Designing a nanobody against ParE

The target is plasmid stabilization system protein ParE, from the Chryseobacterium group.

Target sequence: MFQIKWTKKALLSLAETLEYWNTHNSSETYSKKLRLEVKKKQLELSENPKIGIKTAFDEIYKIKILKYYSLFFRFQNDKIEILAFWDNRRNPDNLEL

Starting nanobody, numbered sequentially along its chain: ELQLVESGGGLVQAGGSLTVSCAASGRTSGIFSQGWSRQAPGKERELVAVIFKGGIKVYADTVKGRFTISRDNAKNTLYLQMNSLKPEDTAMYYCAARYNPSDDFAYWGQGTQVTVSG

In silico complex, binder last:
Amino acid sequence: MFQIKWTKKALLSLAETLEYWNTHNSSETYSKKLRLEVKKKQLELSENPKIGIKTAFDEIYKIKILKYYSLFFRFQNDKIEILAFWDNRRNPDNLEL
Amino acid sequence: ELQLVESGGGLVQAGGSLTVSCAASGRTSGIFSQGWSRQAPGKERELVAVIFKGGIKVYADTVKGRFTISRDNAKNTLYLQMNSLKPEDTAMYYCAARYNPSDDFAYWGQGTQVTVSG
């Protein structure tokens, strides 16, 4: 299995998204669903990173998280690095990998 | 302006536990998130844990399940409970804060040393 590591930026982006929805909805229901899907996808990636979709960036892949989000990652050897947790509705020019 | 002072560091045996604290004073209202980072000799500072104003918590993979971040708003104090400590956890631990999601952490304490032996 591949070891998964999150960059600081990716961790904070996920947390900010969870914080936003808890506050906006006055409920943890969606953020719990989002956390569970992220956990599920991380396990799937650790078993087979090739399930990711190739992006226009060299050696960077993505996988969808629910309807609106993606994880961007790269993998080499026995390691996967999560580079971004991204809201697909945002301007793609703001994506920094 | 916001001032952060860490305390509670020390020497602990591997497998042991330790709690570090961060007392905030000055402009403590309006903080968006607070957290802990650590820096071992010769290494870059790394994020350990963050707690957001609304209570969301995140942890670095290396400490998840062993460390717990919490805060006491009445005392303006941030805590990091560290369990199952490893020699790799040896570092200077820094408290940090930011007022806005678009900002980097700009307010830092002086740090408290945690040394894990064995």

All structures and binding effects described here are computed, and none has been measured.

1. What follows from changing K to N at binder position 53, a CDR2 lysine that only grazes target E19? Prediction: The change is deleterious, so the starting design remains the parent sequence. Asparagine grazes E19 too, and the contacts do not explain the loss.

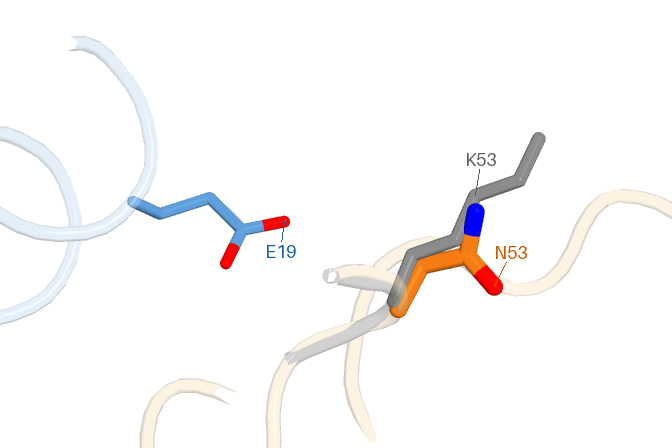
K to N at position 53 beside target E19, with the old side chain gray, the new one orange and target residues blue. In every panel, a dashed line is a polar contact in that particular model; the description keeps to bonds found in a majority of the models.

2. Binder K57, also in CDR2, brushes target R35. What does K to D at position 57 do? Prediction: Computed binding goes up, and this becomes the parent sequence. The backbone of D57 hydrogen-bonds to R35. Replacing a positive charge with a negative one probably eases the approach to the arginine, although no salt bridge is seen.

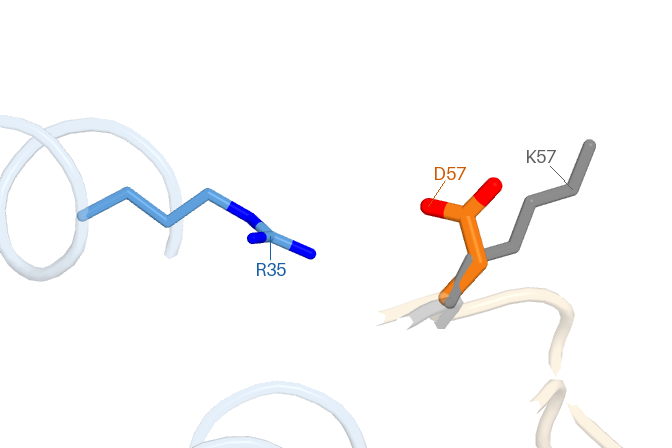
K to D at position 57, with target R35.

3. Binder F52 in CDR2 rests against target A15, E16 and E19, along a helix. How does F to Y at position 52 fare? Prediction: It scores far below the parent sequence. No reliable binding pose emerges; perhaps the site lacks room for the added hydroxyl.

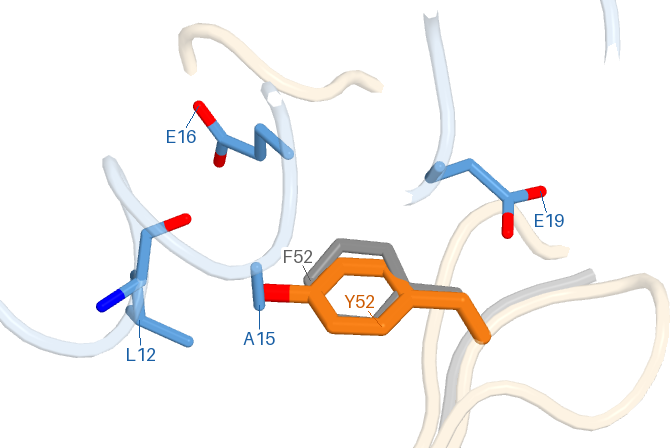
F to Y at position 52, overlaid on the parent pose, with target L12, A15, E16 and E19.

4. What about K to P at binder position 53, where lysine skims target E19? Prediction: The modelled interface deteriorates sharply. The binder's placement becomes uncertain, possibly because proline restricts the backbone of a loop rich in contacts.

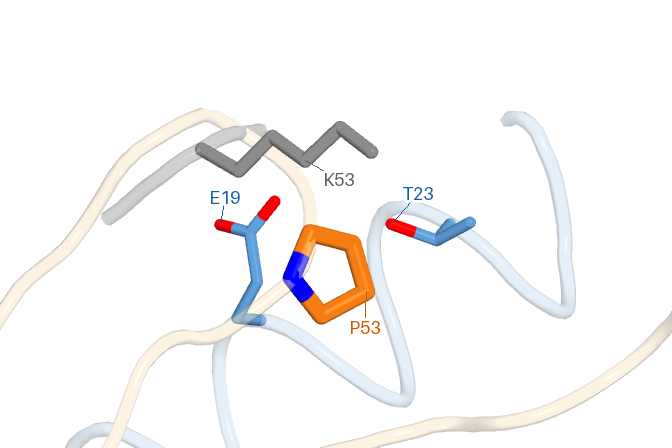
K to P at position 53, with target E19 and T23.

5. Binder F52 lies on target A15, E16 and E19, while D104 in CDR3 grazes target K8. What if F to Y at position 52 accompanies D to G at position 104? Prediction: The pair is strongly deleterious. No dependable pose results, as with tyrosine alone, so glycine's own effect is unknown.

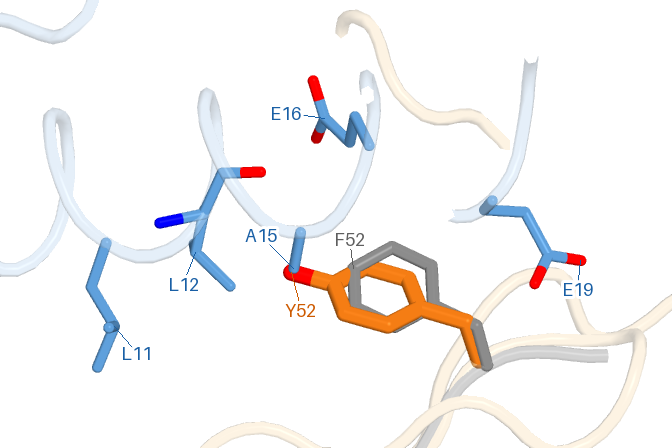
F to Y at position 52, overlaid on the parent pose, with target L11, L12, A15, E16 and E19.

6. Binder K53 brushes target E19, and V58 in CDR2 sits against target L11 and A15. How do K to H at position 53 and V to S at position 58 fare? Prediction: Computed binding goes down steeply. The pose is unresolved. Small, polar serine may cover this nonpolar patch poorly, but either change could be responsible.

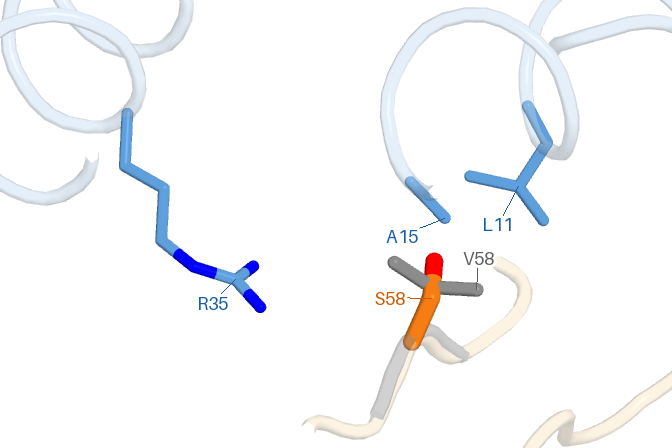
V to S at position 58, overlaid on the parent pose, with target L11, A15 and R35.

7. What does V to L at binder position 58 do, where valine meets target L11 and A15? Prediction: The variant is far inferior by the score. It cannot be placed reliably. Leucine is also nonpolar, which suggests that valine's compact shape matters.

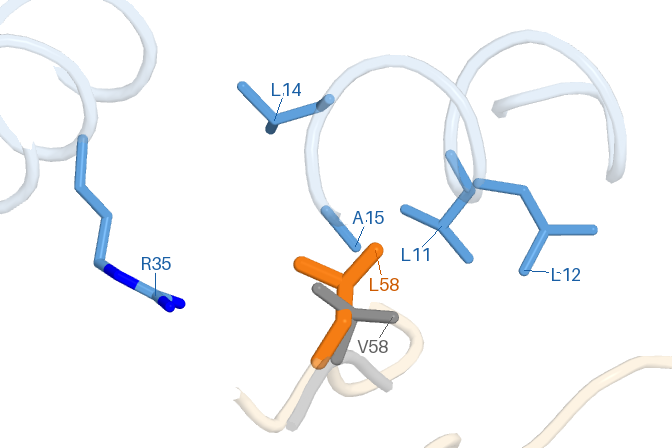
V to L at position 58, with target L11, L12, L14, A15 and R35.

8. In CDR2, I56 contacts target A15, L18 and E19, and V58 contacts target L11 and A15. What comes of I to L at position 56 with V to I at position 58? Prediction: This step scores far below the parent sequence. The pose is uncertain. Even conservative changes may disturb a close fit, though their separate effects are unknown.

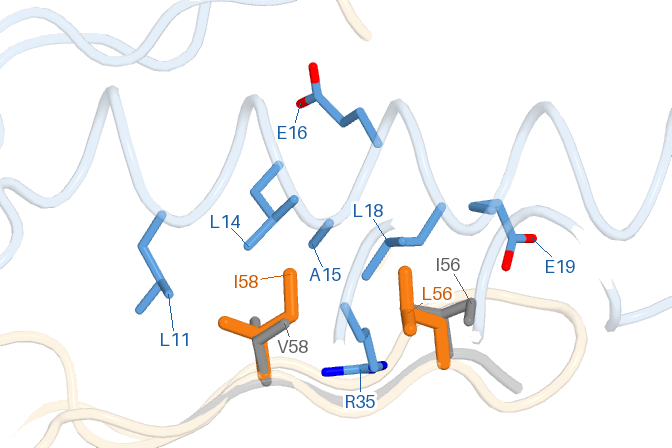
I to L at position 56 and V to I at position 58, overlaid on the parent pose, with target residues including L11, A15, L18 and E19.

9. Binder D57 hydrogen-bonds through its backbone to target R35, and F105 in CDR3 leans on target K8. What happens with D to N at position 57 and F to W at position 105? Prediction: The modelled interface deteriorates greatly. No trustworthy pose is found. The lost charge, the larger ring or both could be the cause.

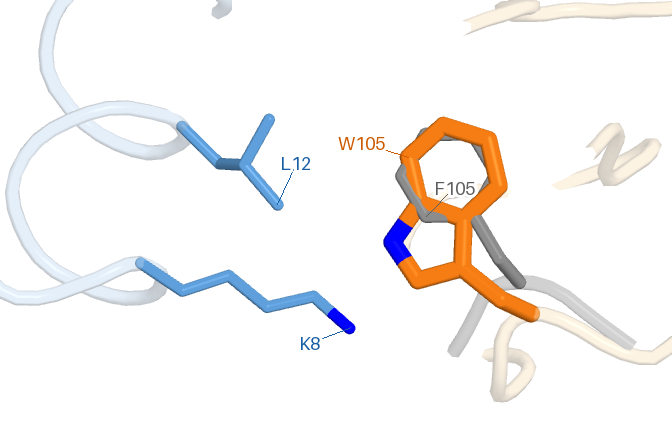
F to W at position 105, overlaid on the parent pose, with target K8 and L12.

10. In CDR2, V50 touches target L12, and F52 covers target A15, E16 and E19. How about V to W at position 50 with F to W at position 52? Prediction: Computed binding goes far down. The binder finds no clear placement, plausibly because two bulky rings crowd the helix.

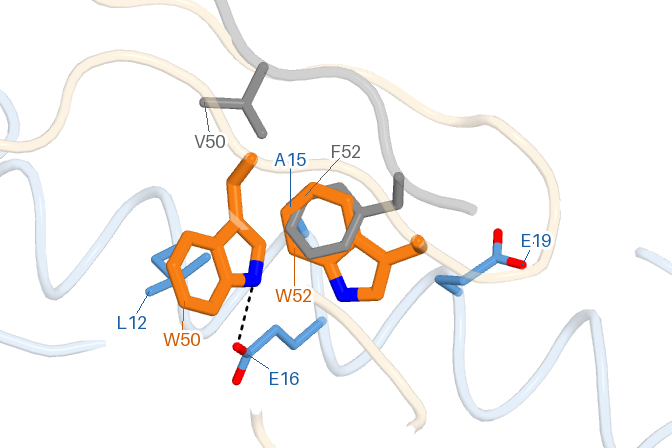
V to W at position 50 and F to W at position 52, with target L12, A15, E16 and E19.

11. Binder G30 in CDR1 has no lasting target contact, while G54 in CDR2 hydrogen-bonds through its backbone to target E19. What do G to S at position 30 and G to S at position 54 bring? Prediction: The modelled interface improves, and both changes enter the parent sequence. S54 keeps the backbone bond, adds hydrogen bonds to target E19 and N22, and rests against N22. Binder F32 gains contact with E19, and binder I56 trades E19 for N22. S30 still makes no stable contact, so the hydroxyl of S54 is the likelier cause, though this step does not isolate it.

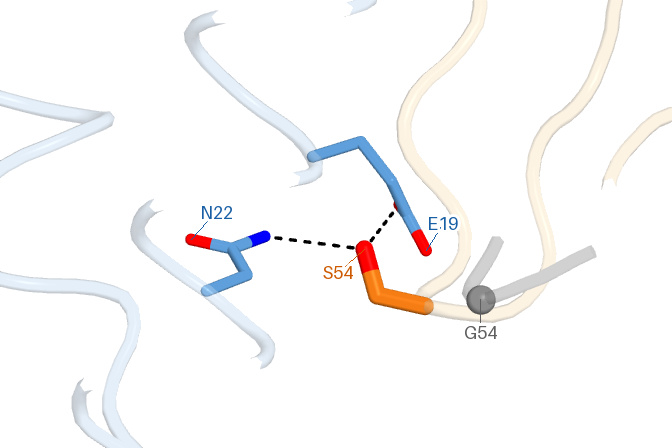
G to S at position 54, with target E19 and N22.

12. Binder F52 meets target A15, E16 and E19, whereas N100 in CDR3 has no persistent contact. What results from F to Y at position 52 with N to R at position 100? Prediction: The pair scores far below the new parent sequence. Its pose is unreliable, echoing the earlier tyrosine variants.

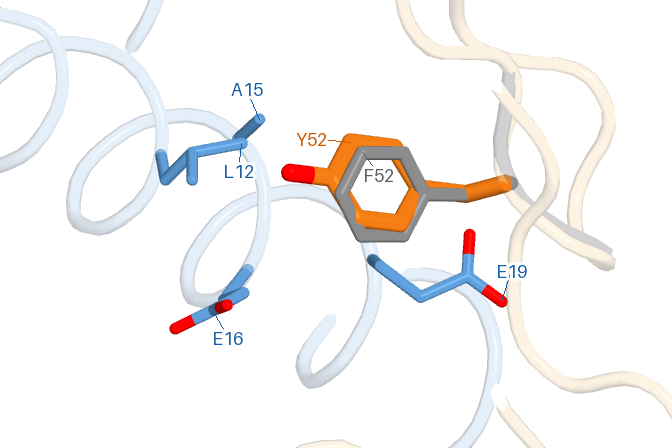
F to Y at position 52, overlaid on the parent pose, with target L12, A15, E16 and E19.

13. The backbone of binder D57 bonds to target R35, and binder N100 lacks a regular target partner. What about D to T at position 57 with N to R at position 100? Prediction: The combination is strongly deleterious. T57 only grazes R35, and R100 gains no stable contact. Target N22 also loses its hydrogen bond with binder S54 and its contact with binder I56. Removing aspartate may loosen CDR2, but arginine could contribute too.

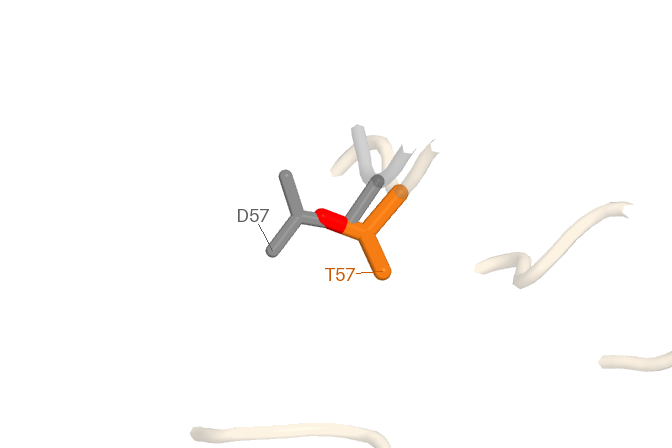
D to T at position 57, with no target residue near enough to draw.

14. Binder F52 sits on target A15, E16 and E19, and D103 in CDR3 makes no consistent contact. How does F to Y at position 52 fare with D to R at position 103? Prediction: Computed binding goes down sharply. The pose is undetermined, and the charge reversal cannot be judged apart from the tyrosine.

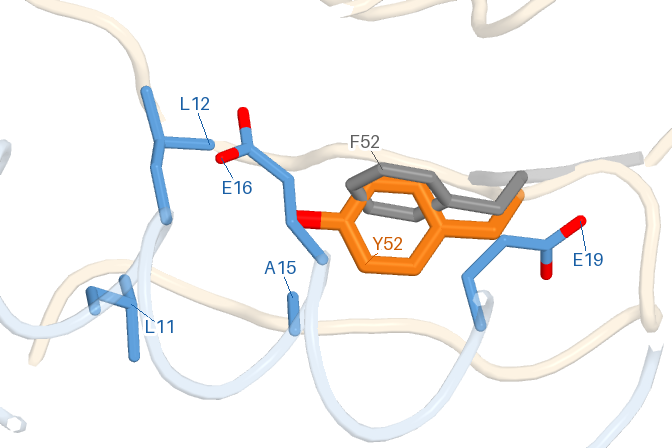
F to Y at position 52, overlaid on the parent pose, with target L11, L12, A15, E16 and E19.

15. With both new serines present, what does F to Y at binder position 52 do alone, where the ring contacts target A15, E16 and E19? Prediction: It is again far inferior by the score. No dependable pose appears, so tyrosine alone could account for steps 12 and 14.

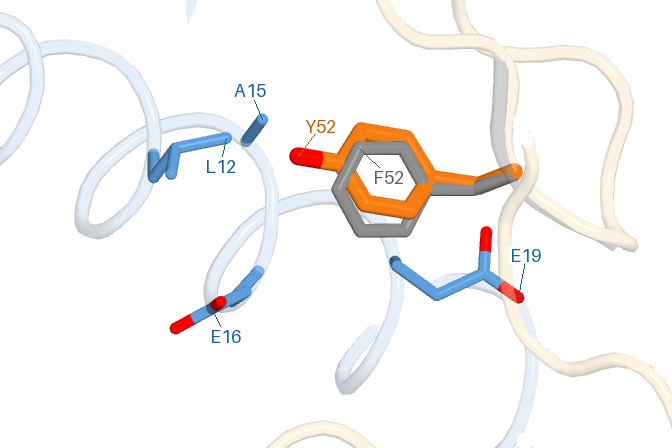
F to Y at position 52, overlaid on the parent pose, with target L12, A15, E16 and E19.

16. Binder F52 covers target A15, E16 and E19, and binder D57 bonds to target R35. What if F to Y at position 52 joins D to T at position 57? Prediction: The modelled interface deteriorates severely. Placement is uncertain, and the changes may disturb two CDR2 contacts at once.

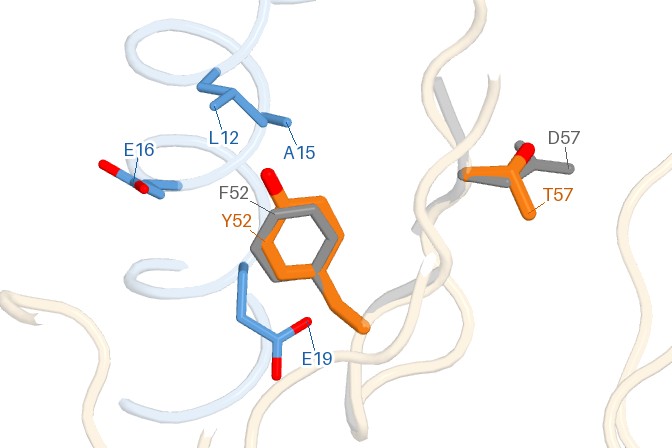
F to Y at position 52 and D to T at position 57, overlaid on the parent pose, with target L12, A15, E16 and E19.

17. Binder S54 hydrogen-bonds to target E19 and N22, and binder D104 skims target K8. What follows from S to R at position 54 with D to F at position 104? Prediction: This step is highly deleterious. No clear pose emerges. Arginine may be too long for serine's niche, though phenylalanine may share the blame.

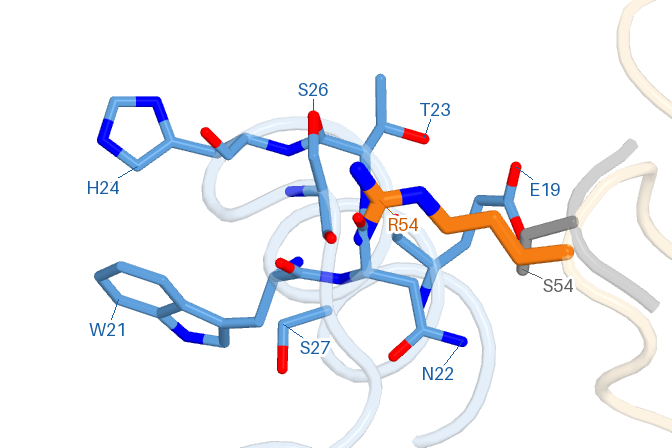
S to R at position 54, overlaid on the parent pose, with target residues including E19, W21, N22 and T23.

18. Binder S29 in CDR1 has no lasting contact, and binder K53 grazes target E19. How do S to F at position 29 and K to P at position 53 fare? Prediction: The variant scores far below the parent sequence. F29 finds no stable partner and P53 still grazes E19, but binder F32 loses its contact with E19. Proline may strain the loop, as suggested in step 4, though its effect is not isolated here.

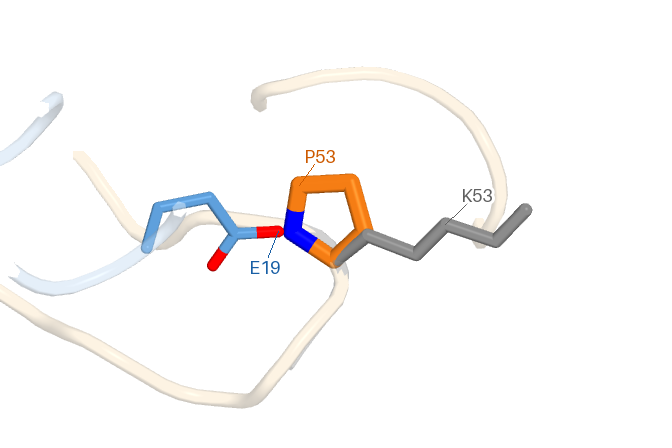
K to P at position 53, with target E19.

The best design comes from step 11 and carries G to S at position 30, G to S at position 54 and K to D at position 57. It scores far above the start, and its interface is predicted with moderate confidence.

Final sequence: ELQLVESGGGLVQAGGSLTVSCAASGRTSSIFSQGWSRQAPGKERELVAVIFKSGIDVYADTVKGRFTISRDNAKNTLYLQMNSLKPEDTAMYYCAARYNPSDDFAYWGQGTQVTVSG

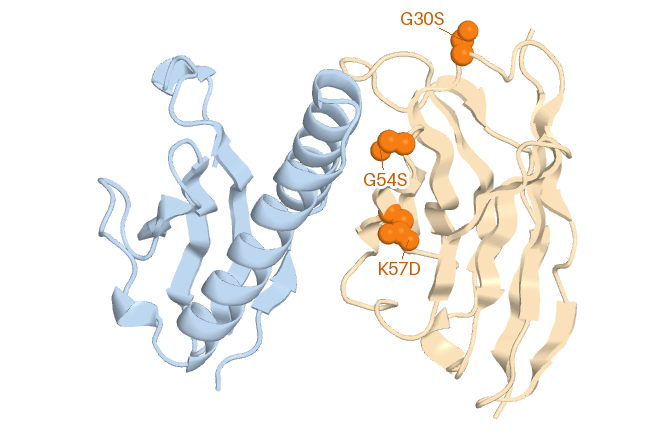
The final complex, with the target pale blue, the binder pale orange and side chains that differ from the start as orange spheres.

The predictions favor a binder whose CDR2 fits closely along the target helix from L11 to N22. Its nonpolar core is F52 on target A15, E16 and E19, I56 on target A15, L18 and N22, and compact V58 on target L11 and A15. Beside these, they favor a small hydrogen-bonding serine at position 54, facing target E19 and N22, and an acidic aspartate at position 57, near target R35.

Four binder residues that no step alters complete the modelled interface. F32 touches target E19, framework L47 meets target L12, framework D61 contacts target K5 and bonds to the backbone of target W6, and R98 forms a salt bridge with target E16.

In the binder, the predictions disfavor tyrosine at position 52, asparagine or proline at 53, and leucine at 58. Bulky replacements at 50, 52 or 54 and other changes at 56 or 58 also look unfavorable, though that evidence comes only from paired changes.